# Reading an Interface Edit by Edit: A Minibinder Against a Tail Assembly Chaperone

The target is a tail assembly chaperone, shown here as a sequence that may be only one domain of the protein. The binder is a minibinder of 80 residues. Every structure and every outcome below is computed; none has been measured in an experiment.

Target sequence: MAVITDASKLEVGDILAPAPSTLRMSDVRRVTGLRTVRGVETYQLVEFEGVDGTGRGEISLRSIMLVTVLHPVLPEELPGMLAEVEPGESFQVYRGKDGVFYA

Starting design: SDANRIMAIEYFEFPDGSVRLTLWSAAGRRMTVTQVSDTHVEVEFRGRRTIKAIPPNTGREELIALAKRIFRRLLREADQ

The two are predicted to dock like this:
Amino acid sequence: MAVITDASKLEVGDILAPAPSTLRMSDVRRVTGLRTVRGVETYQLVEFEGVDGTGRGEISLRSIMLVTVLHPVLPEELPGMLAEVEPGESFQVYRGKDGVFYA
Amino acid sequence: SDANRIMAIEYFEFPDGSVRLTLWSAAGRRMTVTQVSDTHVEVEFRGRRTIKAIPPNTGREELIALAKRIFRRLLREADQ
Repeated sequence: MAVITDASKLEVGDILAPAPSTLRMSDVRRVTGLRTVRGVETYQLVEFEGVDGTGRGEISLRSIMLVTVLHPVLPEELPGMLAEVEPGESFQVYRGKDGVFYA
Repeated sequence: SDANRIMAIEYFEFPDGSVRLTLWSAAGRRMTVTQVSDTHVEVEFRGRRTIKAIPPNTGREELIALAKRIFRRLLREADQ
């Protein structure tokens, strides 16, 4: 299951879900670099690459911003995760290349 | 206002080298700026898309500064 956490708790290798306003697989990102920039406001400078070679980039966001961290999911785990979804609840799974899933 | 504070700025480079910027406000509003040529960007905000000319050879920092100015203006207009 996806984990909602502060941007300040990100680690290199974490898989970021797309921003809330987009649900595209191309926007699933792996953190490749992190730096905290301190000042009047504290920001996380997050370098990333798309998990399937969909691009790369950098995002600066305030440390207290909530982000969603995904995990690679084995295909055999999906039925059990889906069985736990309650009526009216949405559950997003991102299908990558070669049968890799993120959730 | 605090609701219009820019909380996140994303610079994204696609495999073909094209660039998209995405900015978020504290209230959760979003704007994207996509460079469509050396001299033009497409700005999308609240479902509207507009084309804006930019100087040739506009670099990353210049694009970010432009995007911030546009976003702040659009946020102010949306509050009216």

In the predicted complex, the binder lays its first strand along a target strand that runs from Arg56 to Arg62. The backbone of binder residues Met7, Ile9, Tyr11 and Glu13 hydrogen-bonds to the backbone of target Arg62, Ser60, Glu58 and Arg56, in that order. Between them, binder Glu10 forms a salt bridge with target Arg29, and binder Phe12 rests against target Phe48, Thr54 and Gly55. Around this core, binder Arg5, Arg20 and Arg60 pair with target Glu41, Asp27 and Glu58, while binder Arg30 hydrogen-bonds to target Ser21. The site is rich in charge, with several arginines on the target side.

Each design below changes one or more binder residues in the best design so far.

## 1. Positions 9 and 14

The edits are serine in place of Ile9 and tyrosine in place of Phe14, both on the first strand. The calculation sees almost no difference, and the starting design remains the best design so far. Residue 9 keeps its backbone hydrogen bond to target Ser60, and residue 14 still only grazes target Thr54 and Gly55. Since a backbone bond does not depend on the side chain, it plausibly survives the change from a greasy residue to a small polar one.

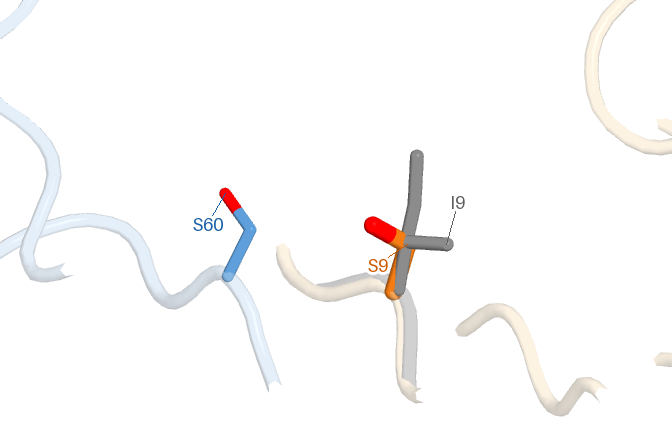
Serine in place of Ile9 beside target Ser60; the old side chain is gray, the new one orange and the target blue. Here and below, any dashes link polar atoms that lie close in one sampled model; the text follows the consensus of the predictions, so the two can differ.

## 2. Position 13

The edit is arginine in place of Glu13, near the end of the first strand. This design is expected to be a weaker binder, so it is set aside. The backbone hydrogen bond to target Arg56 is intact, but the new side chain brings a positive charge close to that same arginine. Repulsion between like charges is the likely cost.

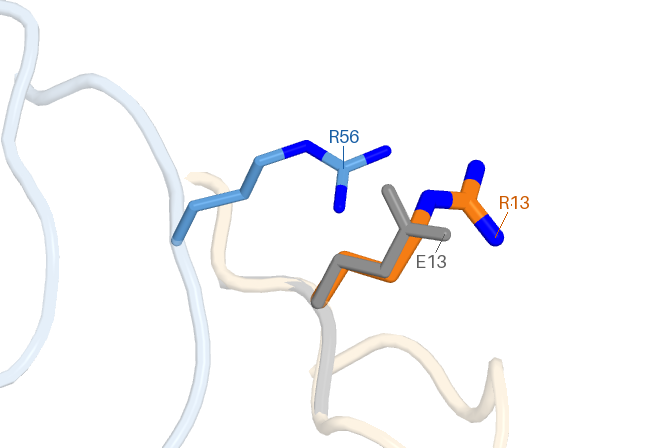
Arginine in place of Glu13, facing target Arg56.

## 3. Positions 5 and 60

Two charged residues are removed: isoleucine replaces Arg5 in a loop, and serine replaces Arg60 on the first helix. The calculation ranks the result about level with the best design so far, which stays unchanged. Two salt bridges disappear, one to target Glu41 and one to target Glu58. Ile5 makes only slight contact with target Arg62, and Ser60 has no lasting contact at all. Perhaps these outlying charge pairs contribute little, or the loss of Arg5's positive charge near Arg62 offsets some of the cost.

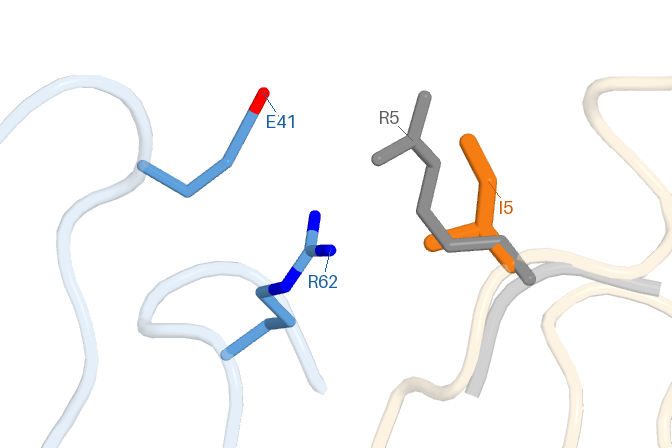
Isoleucine in place of Arg5, with target Glu41 and Arg62.

## 4. Positions 10, 12 and 13

Three neighbors change together: valine in place of Glu10, serine in place of Phe12 and aspartate in place of Glu13. The calculation strongly disfavors this design, and it is not kept. Before the edits, Glu10 holds target Arg29 by a salt bridge, and Phe12 covers Phe48, Thr54 and Gly55. Afterward the model offers no reliable placement, so no new contacts can be described. Losing a charge and a large aromatic ring may both matter, but the trio cannot be divided.

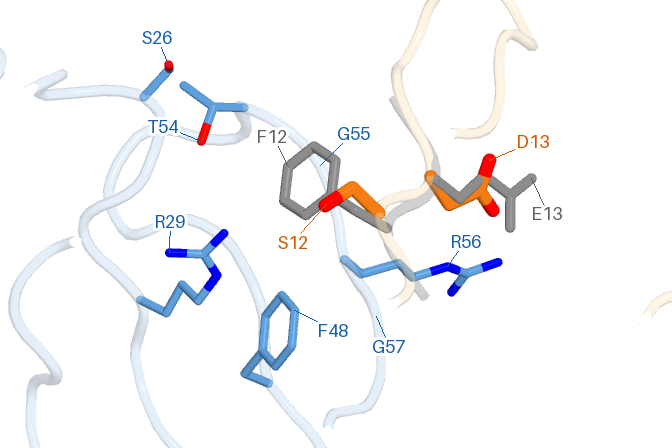
Serine in place of Phe12 and aspartate in place of Glu13, laid onto the earlier design's pose, near target Phe48, Thr54 and Arg56.

## 5. Positions 11, 13 and 14

Here phenylalanine replaces Tyr11, leucine replaces Glu13 and tyrosine replaces Phe14. The outcome is a large predicted loss, and the best design so far is again unchanged. Residues 11 and 13 had supplied backbone hydrogen bonds to target Glu58 and Arg56; now the predicted complex is too uncertain to read. Leucine does remove the negative charge near Arg56, a possible contributor, though the edits come as a group.

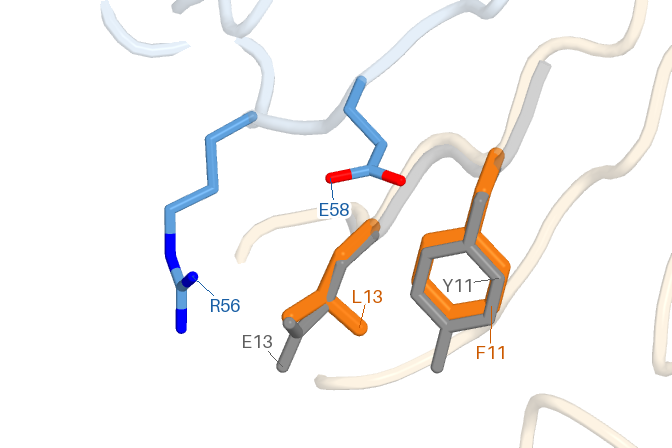
Phenylalanine in place of Tyr11 and leucine in place of Glu13, near target Glu58 and Arg56.

## 6. Position 13 again

The edit is glycine in place of Glu13, which takes away the side chain altogether. The calculation disfavors it, and Glu13 stays. The backbone hydrogen bond to target Arg56 persists, so that bond alone does not account for the residue's value. Together with the arginine edit, this suggests that a negative charge near Arg56 is useful.

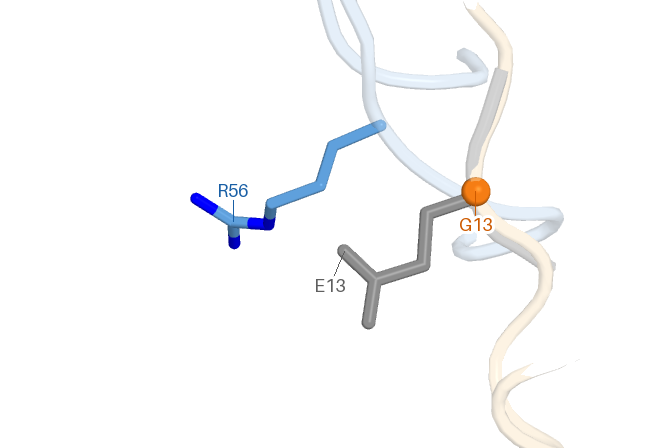
Glycine in place of Glu13, beside target Arg56.

## 7. Positions 8, 15 and 20

Three separated sites change: glycine in place of Ala8, phenylalanine in place of Pro15 and tyrosine in place of Arg20. This design is expected to be a much weaker binder and goes no further. In the best design so far, Ala8 sits against target Leu61 and Met65, Pro15 against Thr54 and Gly55, and Arg20 forms a salt bridge with Asp27. The variant's pose is not dependable enough to show what replaces them, and none of the edits can be singled out.

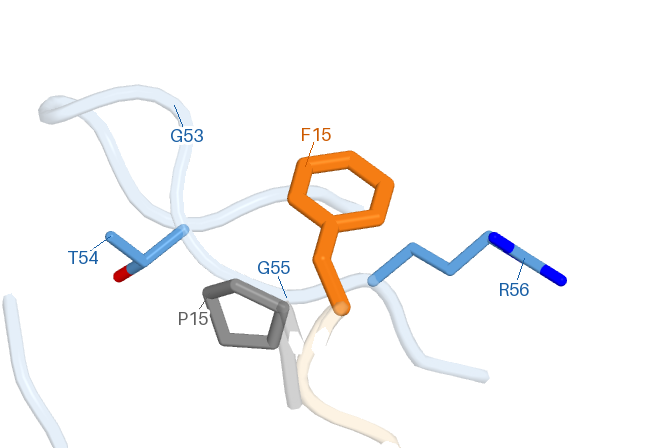
Phenylalanine in place of Pro15, near target Gly53, Thr54, Gly55 and Arg56.

## 8. Position 7

The edit is glutamate in place of Met7, on the first strand. It comes out about even, so methionine is retained. The backbone hydrogen bond to target Arg62 remains, and the new side chain adds a salt bridge to that arginine, but contact with target Met65 is lost. A gain in charge attraction may be balancing a loss of nonpolar contact.

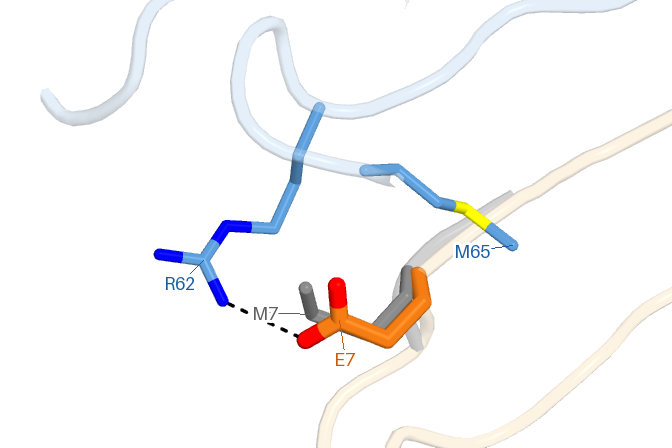
Glutamate in place of Met7, with target Arg62 and Met65.

## 9. Position 15

The edit is leucine in place of Pro15, in the loop after the first strand. The calculation disfavors it, and proline stays. Yet the list of contacts grows: leucine touches target Gly53 as well as Thr54 and Gly55, and its backbone hydrogen-bonds to the backbone of Thr54. The contacts do not explain this result.

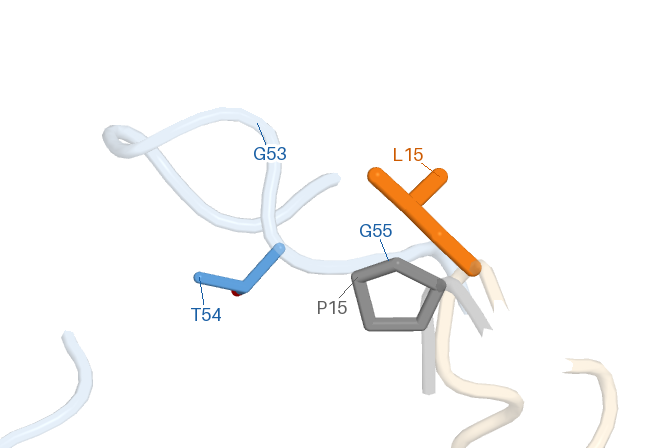
Leucine in place of Pro15, near target Gly53, Thr54 and Gly55.

## 10. Position 30

The edit is glutamate in place of Arg30, on the third strand, which reverses the charge. The calculation favors this design, and it becomes the best design so far. The hydrogen bond to target Ser21 is present before and after, while a few contacts made by other binder residues fall away. Nothing in the contacts accounts for the gain.

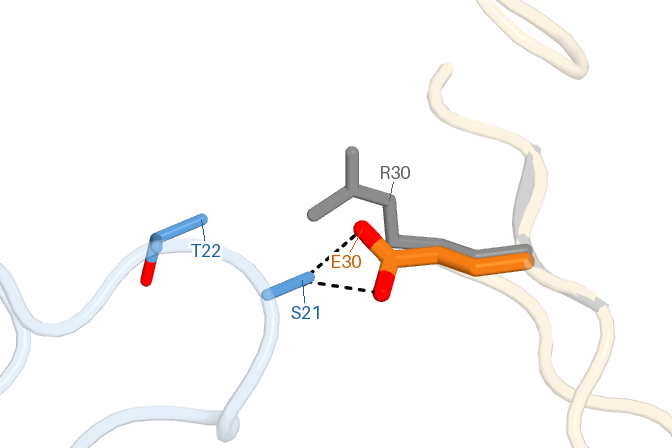
Glutamate in place of Arg30, near target Ser21 and Thr22.

## 11. Position 15 again

Now asparagine takes the place of Pro15, with Glu30 carried forward. The two designs rank about the same, and proline is kept. The asparagine side chain hydrogen-bonds to the backbone of target Gly53, and its own backbone bonds to that of Thr54. Elsewhere, Met7 loses its contact with target Met65. Extra polar bonds here bring no predicted advantage.

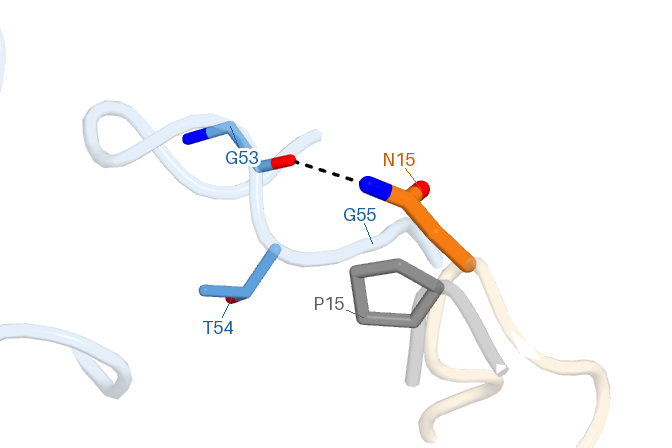
Asparagine in place of Pro15, with target Gly53, Thr54 and Gly55.

## 12. Positions 7, 8 and 9

Three consecutive residues grow bulkier: tyrosine in place of Met7, arginine in place of Ala8 and phenylalanine in place of Ile9. The calculation strongly disfavors the set, which is dropped. Ala8 had been a small residue against target Leu61 and Met65, between two residues whose backbones bond to Arg62 and Ser60. The model cannot settle on an arrangement for the variant. Crowding is a reasonable suspicion, but it cannot be assigned to one residue.

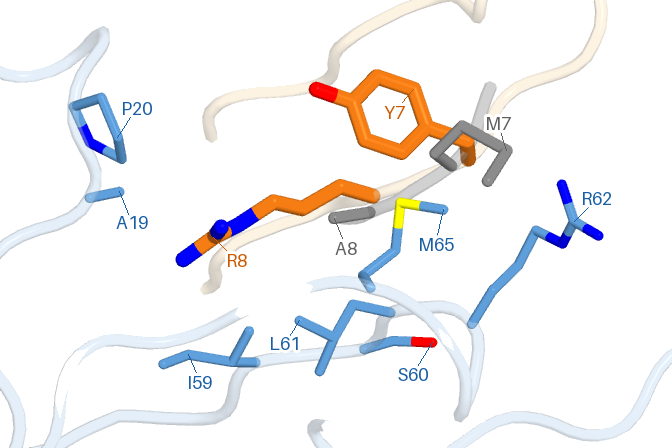
Tyrosine in place of Met7 and arginine in place of Ala8, near target Leu61, Arg62 and Met65.

## 13. Positions 5, 11 and 60

The edits are glutamate in place of Arg5, tryptophan in place of Tyr11 and lysine in place of Arg60. Together they are expected to make a stronger binder, and all three are carried forward. Glu5 exchanges the salt bridge with target Glu41 for one with Arg62, and now sits near Glu41 with the same charge. Trp11 keeps the backbone hydrogen bond to target Glu58, and Lys60 keeps the salt bridge to that residue. The gain belongs to the group; no single edit can claim it.

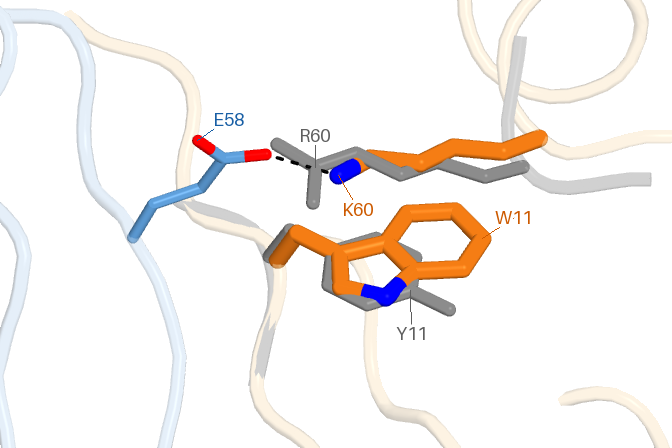
Tryptophan in place of Tyr11 and lysine in place of Arg60, around target Glu58.

## 14. Positions 8, 10 and 14

Glycine replaces Ala8, aspartate replaces Glu10 and histidine replaces Phe14. The predicted loss is large, and the best design so far stands. Gly8 makes only faint contact with target Ser60 and Leu61, where Ala8 had rested on Met65. Asp10 holds the salt bridge to Arg29 but no longer reaches Phe48, and His14 has no stable partner. The hydrogen bond from Glu30 to target Ser21 also vanishes. Which change matters most is left open.

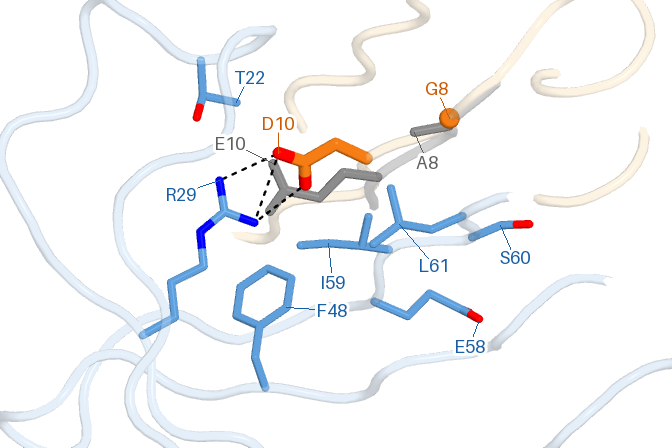
Aspartate in place of Glu10 and glycine in place of Ala8, near target Arg29, Phe48, Ser60 and Leu61.

## 15. Positions 13 and 20

The edits are glutamine in place of Glu13 and tyrosine in place of Arg20. This pair is strongly disfavored by the calculation and is not adopted. Gln13 retains the backbone hydrogen bond to target Arg56. Tyr20 gives up the salt bridge to Asp27, gaining contact with Met25 and a hydrogen bond to Arg29. Both edits remove a charge, which may be the common cost, though their shares are unknown.

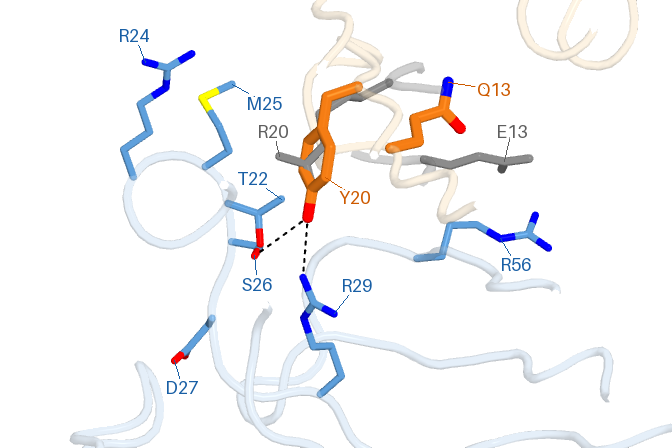
Tyrosine in place of Arg20 and glutamine in place of Glu13, near target Met25, Asp27, Arg29 and Arg56.

## 16. Positions 10 and 75

Aspartate replaces Glu10 again, this time alongside aspartate in place of Leu75 on the first helix. The calculation favors the pair, and both edits join the best design so far. Asp10 keeps the salt bridge to target Arg29 and the contact with Ile59 but loses Phe48, while residue 75 has no lasting target contact before or after. The contacts do not show where the gain comes from.

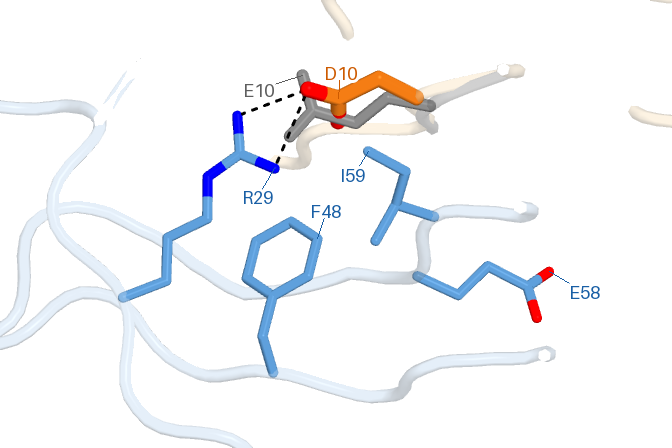
Aspartate in place of Glu10, near target Arg29, Phe48, Glu58 and Ile59.

## 17. Position 11

The edit is glycine in place of Trp11. The predicted loss is large, and tryptophan remains. The backbone hydrogen bond to target Glu58 is still there, but the salt bridge from binder Lys60 to the same residue is gone. Removing so large an aromatic side chain is the probable reason.

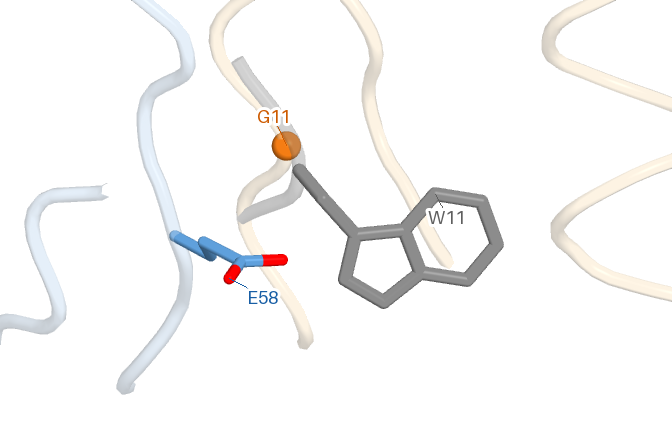
Glycine in place of Trp11, beside target Glu58.

## 18. Position 7 again

The edit is aspartate in place of Met7. It is expected to be a weaker binder, so methionine stays. Asp7 keeps the backbone hydrogen bond and adds a salt bridge to target Arg62, but loses contact with target Ile64. As an inference, the new charge pair does not repay the loss of methionine's longer nonpolar side chain.

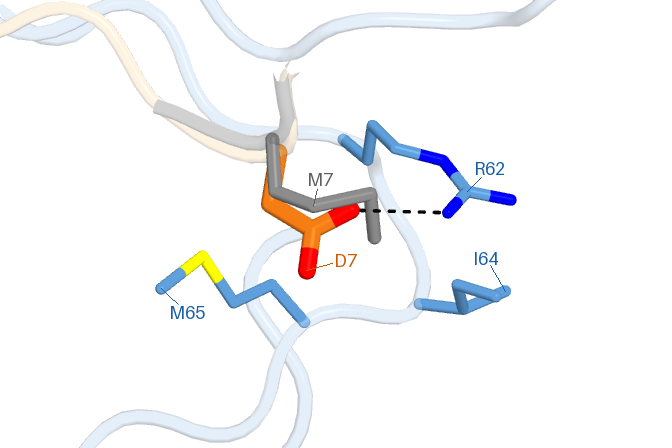
Aspartate in place of Met7, near target Arg62, Ile64 and Met65.

## The final design

The best design overall is the one reached with the edits at positions 10 and 75. It differs from the start by Glu5, Asp10, Trp11, Glu30, Lys60 and Asp75, and the calculation strongly favors it over the starting design.

Final design: SDANEIMAIDWFEFPDGSVRLTLWSAAGREMTVTQVSDTHVEVEFRGRRTIKAIPPNTGKEELIALAKRIFRRLDREADQ

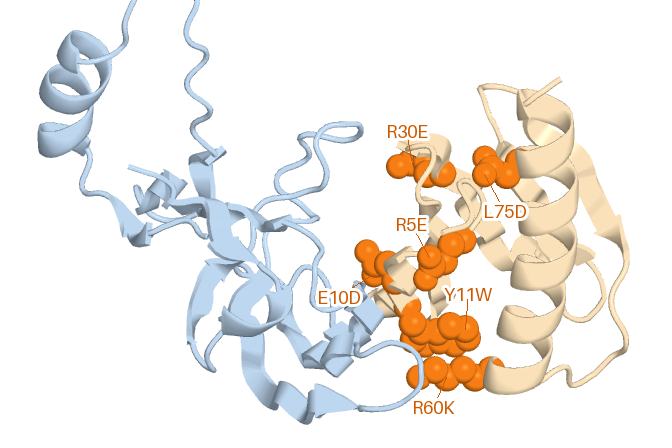
The whole final complex, with the target pale blue, the binder pale orange and the side chains that differ from the start as orange spheres.

## What this target wants from a binder

The predictions favor a first strand paired with target residues Arg56 to Arg62, with backbone hydrogen bonds from binder positions 7, 9, 11 and 13. Those bonds are not enough alone: at 11 and 13, edits that keep them still lose.

Position 13 favors glutamate near target Arg56; arginine and glycine each lose when tried alone. Position 11 favors a large aromatic residue, and glycine is costly there. Position 7 favors methionine or, about equally, glutamate, but not the shorter aspartate. At position 15, proline and asparagine rank alike, while leucine is disfavored.

Other lessons are less certain because edits came together. An acid at 10 keeps the salt bridge to target Arg29, and aspartate appears in both a favored and a strongly disfavored group. Small Ala8, aromatic Phe12 and positive Arg20 were replaced only within losing groups, so keeping them is the cautious choice. Position 9 seems to tolerate serine. Glutamate at 5 and lysine at 60 belong to a favored trio, yet losing both original charges there cost little. Glutamate at 30 is favored alone, for reasons the contacts do not reveal.

Above all, the predictions advise against placing positive charge beside target Arg56, and against judging an edit by its number of contacts.